A nanobody against a bacterial GCN5 family acetyltransferase

An aspartate sat in a loop of the target, a bacterial GCN5 family acetyltransferase, with a glycine on one side and a lysine on the other. Around it lay a site of mixed charged and nonpolar residues, the subject of successive replacements in a 117-residue nanobody. All structures and outcomes described here came from computation, and no affinity was measured.

Target sequence: MNNFVISKDKSLLELDTIYSWLQHSYWASKRSKNKIKKSIENSVCYGVYDGDKQIGFARVITDWTVMYWLCDVIIDEKYRGQGIGKKLIEEVIHDDDFKDLFGYLGTKDAHTFYEAFGFVQEQEKVMIRTPDYLRNE

Starting nanobody: DVQLVESGGGVVQPGGSLRLSCVASGYSISFFSMGWYRQAPGKEREKVAHIYRDGETFYADSAKGRFTISRDESKNTVYLQMNSLRPEDTAAYYCRAVNRQREVVYWGQGTLVTVSS

Backbone model:
Amino acid sequence: MNNFVISKDKSLLELDTIYSWLQHSYWASKRSKNKIKKSIENSVCYGVYDGDKQIGFARVITDWTVMYWLCDVIIDEKYRGQGIGKKLIEEVIHDDDFKDLFGYLGTKDAHTFYEAFGFVQEQEKVMIRTPDYLRNE
Amino acid sequence: DVQLVESGGGVVQPGGSLRLSCVASGYSISFFSMGWYRQAPGKEREKVAHIYRDGETFYADSAKGRFTISRDESKNTVYLQMNSLRPEDTAAYYCRAVNRQREVVYWGQGTLVTVSS
């Protein structure tokens, strides 16, 4: 009987834990701790907690009015396969702040997971511009 | 309501030692994970050490091997033993109590540590 808490209270976030997770991600391995801290300050963030240890994270970029972009979704490797990610995404998509907005995300390999929540793969509607310091990589 | 009062700061020479204390009132520290943070002038507050409710500890790289966090539930107090102090350890040190299941965080007012010859 796991009593996980999902919270938008940023004061509960463990920056060192989030940094470690992002350093090992395919999409954010070069993101500095200062950039991570600033991104948290400018986003809606969800932490998932088992007792007082952070075991999950999600970050939402939004204008509060039209759309949001769901970013940096991570569940601690030791806690995967227990439905925690499902509960986290359900918390985001049913949030009163987001439930009526267009939701966007990018994923390399989790398409089937997100499709269960109504996200649809759109091949021709999204364009990417790579910043100069990452170009030629 | 929980109140945290730090003490034990002061001026010490490089290589010296200090023990910081954080006395909690209002609730038992057994309900909290406890931590020490510091903030040097012009710098952001940073975690130094943390002790979870189960006793597991975390230390920042700058503190490993020199600092030890501990708790004494009978005195409702958390300590930071700081050895081999360096000028770069000069900062205000803050005690933090957190219970994530209840979504609460408490901070003390801080105690100053100055390491200089």

Residues are numbered sequentially along each chain, without an antibody numbering scheme. In the starting model the aspartate, target D52, met binder S33 in CDR1, R53 in CDR2 and R100 in CDR3. The binder's framework also took part, with E44 and K47 forming salt bridges to target K37 and D16. This design served as the current lead when the trials began.

The first trial replaced R with H at position 53 and R with Q at position 100. Calculations indicated that the pair strongly disfavored complex formation. Binder R53 had formed a salt bridge with target D52, and R100 another with target E14. The variant could not be placed reliably, plausibly because both acids had lost a positive partner.

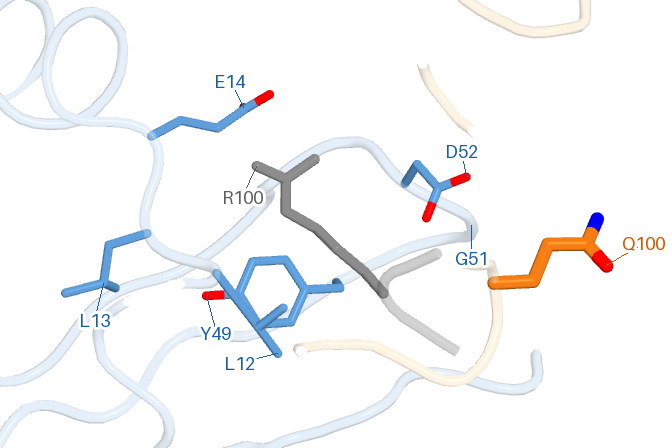
R to Q at binder position 100, overlaid on the earlier pose near target L12, E14, Y49 and D52, with the old side chain gray, the new one orange and target residues blue. Dashes in these pictures mark polar contacts in a single prediction; the description keeps to bonds found in a majority of the models.

The variant with Y to W at position 52 showed far poorer predicted binding. The binder's tyrosine had hydrogen-bonded to target E14 and rested against target K53. Tryptophan gave no dependable binding geometry, perhaps because its double ring needed too much room.

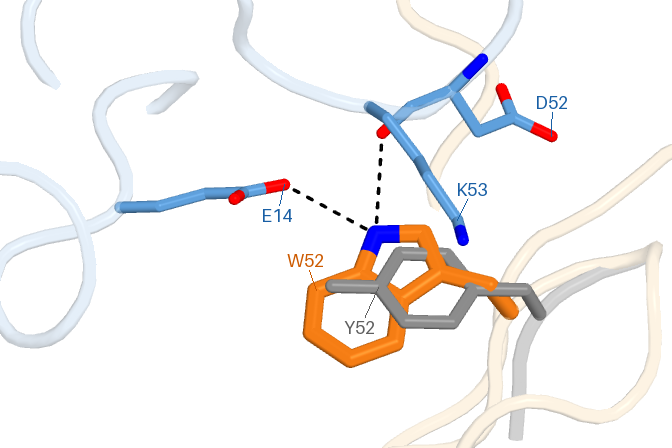
Y to W at binder position 52, with target E14, D52 and K53.

With S to M at position 33 and R to N at position 96, the nanobody became a stronger predicted binder, and this variant became the current lead. Binder S33 had hydrogen-bonded to target D52, and R96 to the backbone of target S11. M33 only grazed target E14 and D52, while N96 made no lasting contact.

Any benefit therefore seemed indirect, and could not be assigned to either replacement. Binder R53 gained packing and a backbone hydrogen bond with target D52, and binder K47 gained a salt bridge with target E14. Meanwhile binder D54 lost its salt bridge to target K53, and binder R100 gave up some contact with target E14 and D52.

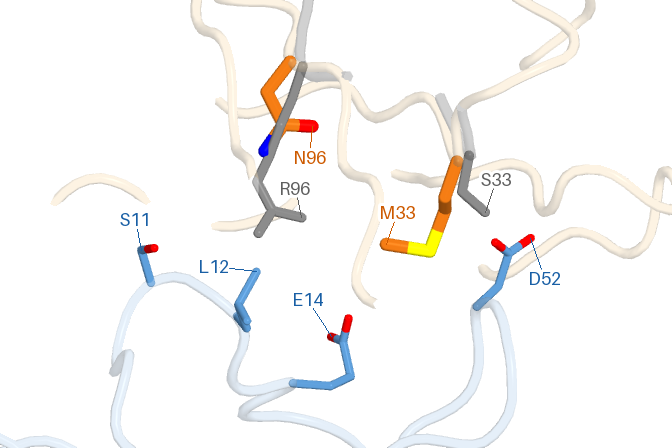
S to M at binder position 33 and R to N at position 96, with target S11, L12, E14 and D52.

Judged against the current lead, E to A at position 103 greatly diminished predicted binding. This CDR3 glutamate had lain against target V5, S7 and L12 and hydrogen-bonded to S7. Alanine merely brushed target D9 and L12, apparently too short to cover the patch and unable to supply the side-chain bond. Binder R45 and Q101 also lost hydrogen bonds, although binder D54 regained its salt bridge.

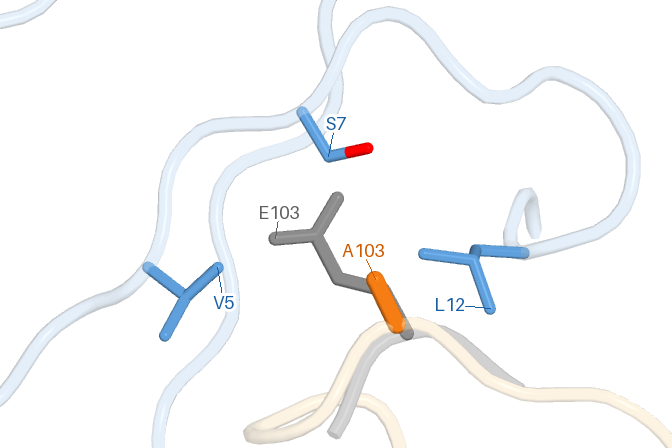
E to A at binder position 103, with target V5, S7 and L12.

In the next trial, D to W at position 54 was calculated to weigh heavily against complex formation. Binder D54 had only glancing contact with target K53, so lost contacts hardly explained why the variant lacked a credible pose. A large nonpolar group may have been ill suited to this charged neighborhood.

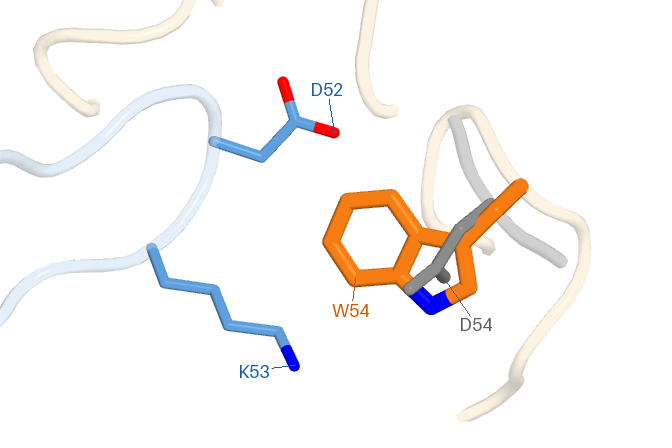
D to W at binder position 54, overlaid on the earlier pose beside target D52 and K53.

A variant combining Y to E at position 52 with V to I at position 98 had much poorer predicted binding. In the current lead, binder Y52 lay against target D52 and K53, while V98 scarcely reached target L12. No trustworthy complex emerged. Glutamate would have put a negative charge near target D52, though the isoleucine may also have contributed.

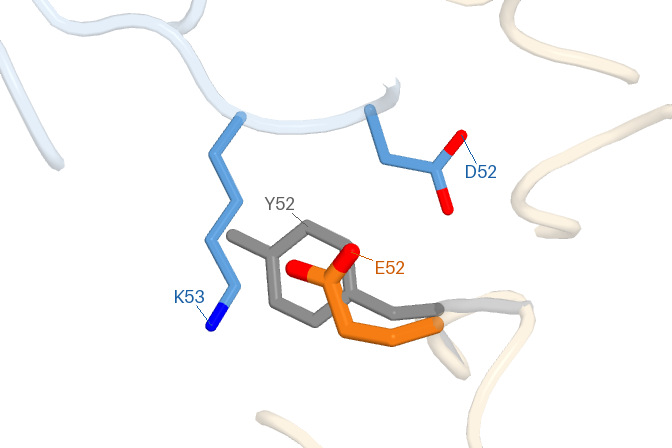
Y to E at binder position 52, overlaid on the earlier pose beside target D52 and K53.

Replacing Y with F at position 52 and V with E at position 98 left a far weaker predicted binder. Its placement on the target was uncertain. Phenylalanine preserved the ring that had met target D52 and K53 but removed its polar hydroxyl, while glutamate introduced a charge near nonpolar target L12. Either could have been responsible.

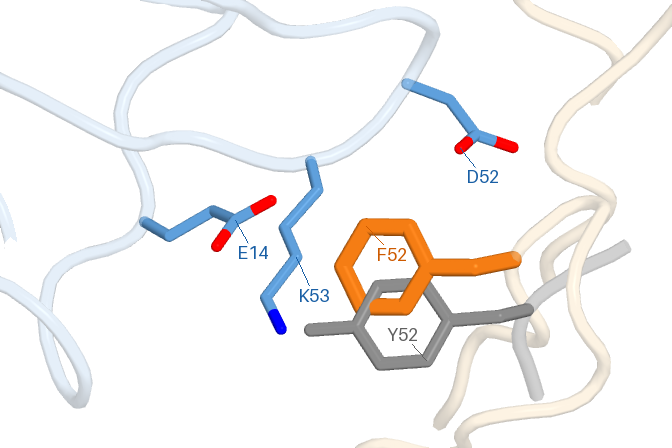
Y to F at binder position 52, with target E14, D52 and K53.

Relative to the current lead, R to Q at position 53 with D to L at position 54 sharply reduced predicted binding. The model settled on no clear pose. Glutamine could not reproduce the arginine's salt bridge to target D52, and leucine put a nonpolar group near target K53, but their effects could not be separated.

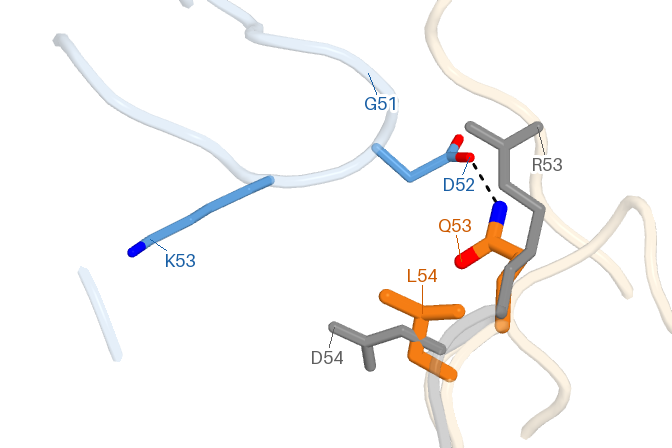
R to Q at binder position 53 and D to L at position 54, with target G51, D52 and K53.

The calculations for R to I at position 53 with E to V at position 103 pointed to strongly disfavored complex formation. Neither branched hydrocarbon could replace the former side-chain bonds, the salt bridge to target D52 and the hydrogen bond to target S7. That may explain why no convincing arrangement was found.

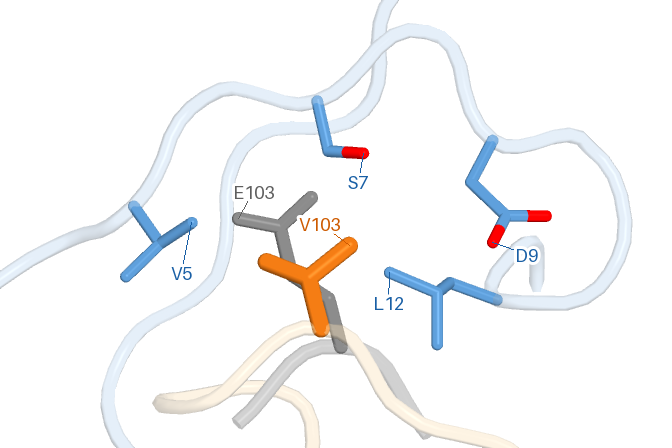
E to V at binder position 103, with target V5, S7, D9 and L12.

The variant carrying M to S at position 33 and F to Y at position 58 displayed much poorer modelled binding. Binder M33 had made only faint contact, and F58 had rested on target D16. The loss of a reliable pose was not explained by these contacts, since serine had been accommodated in the starting design and tyrosine added only a hydroxyl.

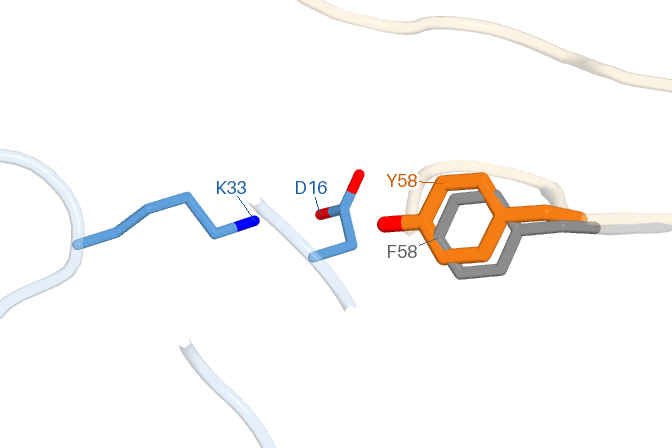
F to Y at binder position 58, overlaid on the earlier pose near target D16 and K33.

With Q to H at position 101, the nanobody ended up a far weaker binder in the prediction. The glutamine had sat against target G51 and hydrogen-bonded to the backbone of target Y49 and G51. Histidine yielded no secure pose, possibly because its rigid ring could not bring polar atoms to the same places.

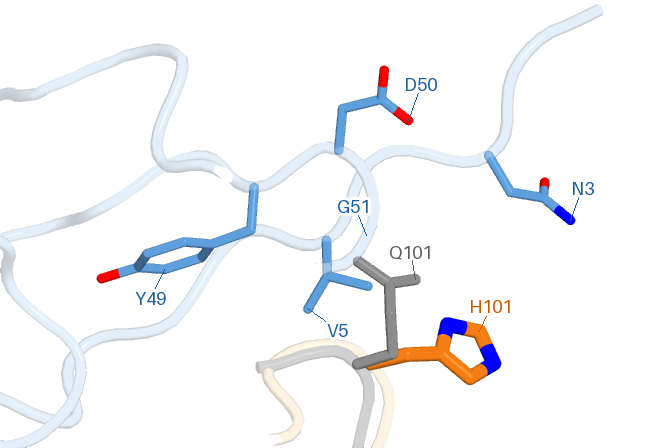
Q to H at binder position 101, with target V5, Y49, D50 and G51.

Compared with the current lead, Q to I at position 101 also brought a steep fall in predicted binding. Isoleucine had no polar side-chain atoms to offer the backbone of target Y49 and G51, and the complex was again poorly defined. Together, the two results suggested a need for a slender, flexible hydrogen-bonding group.

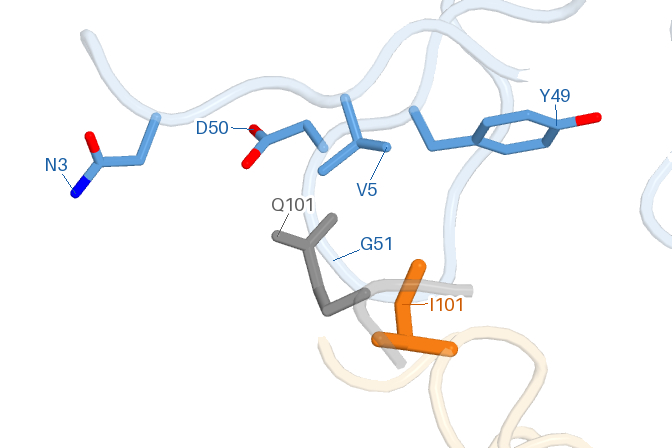
Q to I at binder position 101, with target V5, Y49, D50 and G51.

Taken alone, R to H at position 53 was computed to disfavor complex formation strongly. The arginine's close engagement of target D52 gave way to an unresolved pose. Histidine is shorter and mostly uncharged at neutral pH, so this isolated change supported the inference that D52 needed a long, positive partner here.

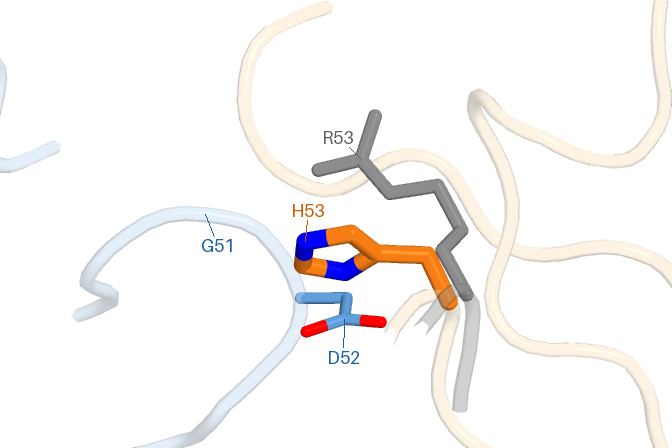
R to H at binder position 53, with target G51 and D52.

The variant with R to Q at position 53 and V to W at position 104 showed far lower predicted affinity. It too could not be positioned with confidence. Binder V104 had only skimmed target L12, and removing the salt bridge to target D52 offered a sufficient explanation, leaving the tryptophan's effect unknown.

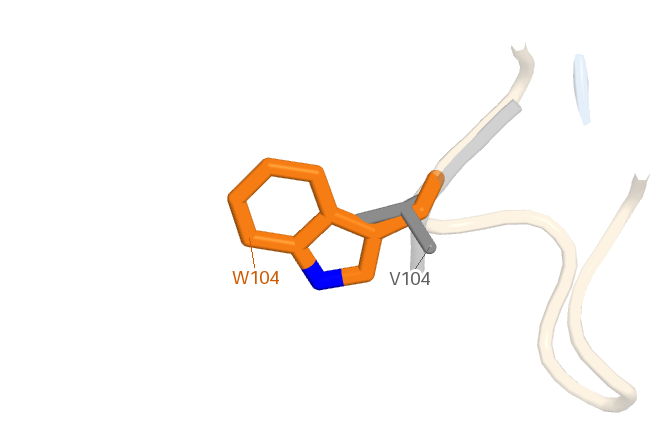
V to W at binder position 104, overlaid on the earlier pose, with no target residue near enough to be drawn.

Exchanging R for K at position 100 produced a stronger predicted binder, which became the current lead. Lysine kept the salt bridge to target E14 and the hydrogen bonds to the backbone of target L12 and D52. Its packing shifted from target L12 to E14 and D52, while that on Y49 remained. Binder M33 also settled against target D52, and binder Q101 against target V5. The slimmer cation may have let its neighbors fit more closely while preserving the charge pair.

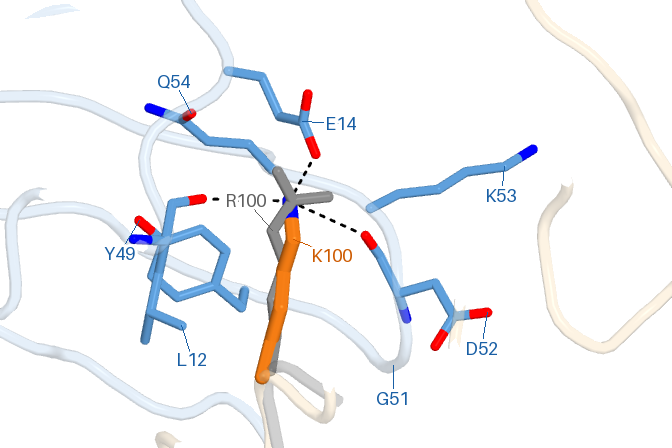
R to K at binder position 100, with target L12, E14, Y49 and D52.

Set against this lead, Y to H at position 52 with V to S at position 104 improved predicted binding, and both replacements were kept. Histidine stayed against target D52 but left K53, and serine lost the valine's slight contact with target L12. Binder K100 also lost its hydrogen bond to target D52, and binder E103 its packing on target V5. These contacts did not explain the gain. A compact polar ring may have suited position 52, but neither replacement was tested alone.

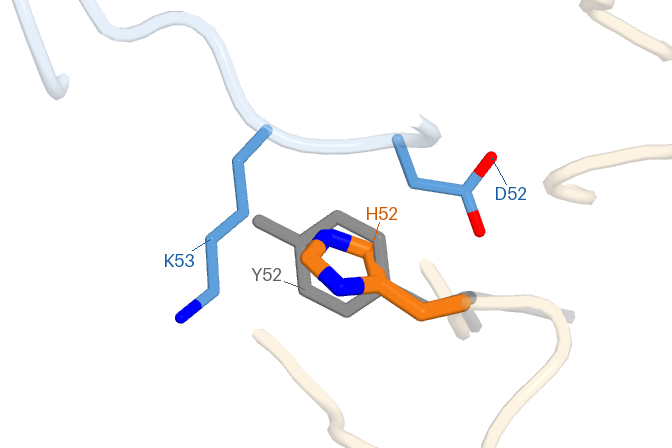
Y to H at binder position 52, with target D52 and K53.

That variant was the best design overall, with a confidently modelled interface and far better predicted binding than the start. It carried M33, H52, N96, K100 and S104.

Final nanobody: DVQLVESGGGVVQPGGSLRLSCVASGYSISFFMMGWYRQAPGKEREKVAHIHRDGETFYADSAKGRFTISRDESKNTVYLQMNSLRPEDTAAYYCNAVNKQRESVYWGQGTLVTVSS

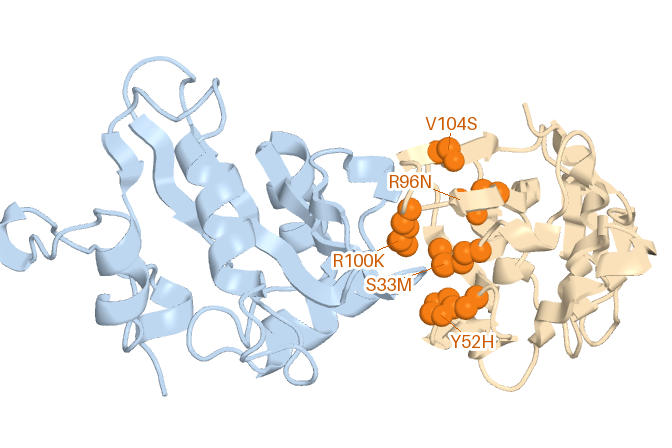
The whole final complex, with the target pale blue, the binder pale orange and side chains that differ from the start as orange spheres.

For this target, the predictions favored positive side chains facing two acids: arginine at binder position 53 for target D52, and lysine, ahead of arginine, at position 100 for target E14. They also favored long polar side chains in CDR3, with Q101 bonding to the backbone of target G51 and E103 bonding to target S7 while covering L12. Binder M33 and H52 flanked target D52, though each was introduced alongside another change.

Further support came from binder F58 on target D16, binder V105 on target S11, and the framework, where E44 and R45 met target K37 and K47 met target E14. Like charges remained between binder E44 and target E41 and between binder E103 and target D9, but shortening E103 to alanine lowered predicted binding. The predictions argued against removing the charge at binder position 53, placing histidine or isoleucine at 101, using small nonpolar residues at 103, or introducing tryptophan at 52 or 54.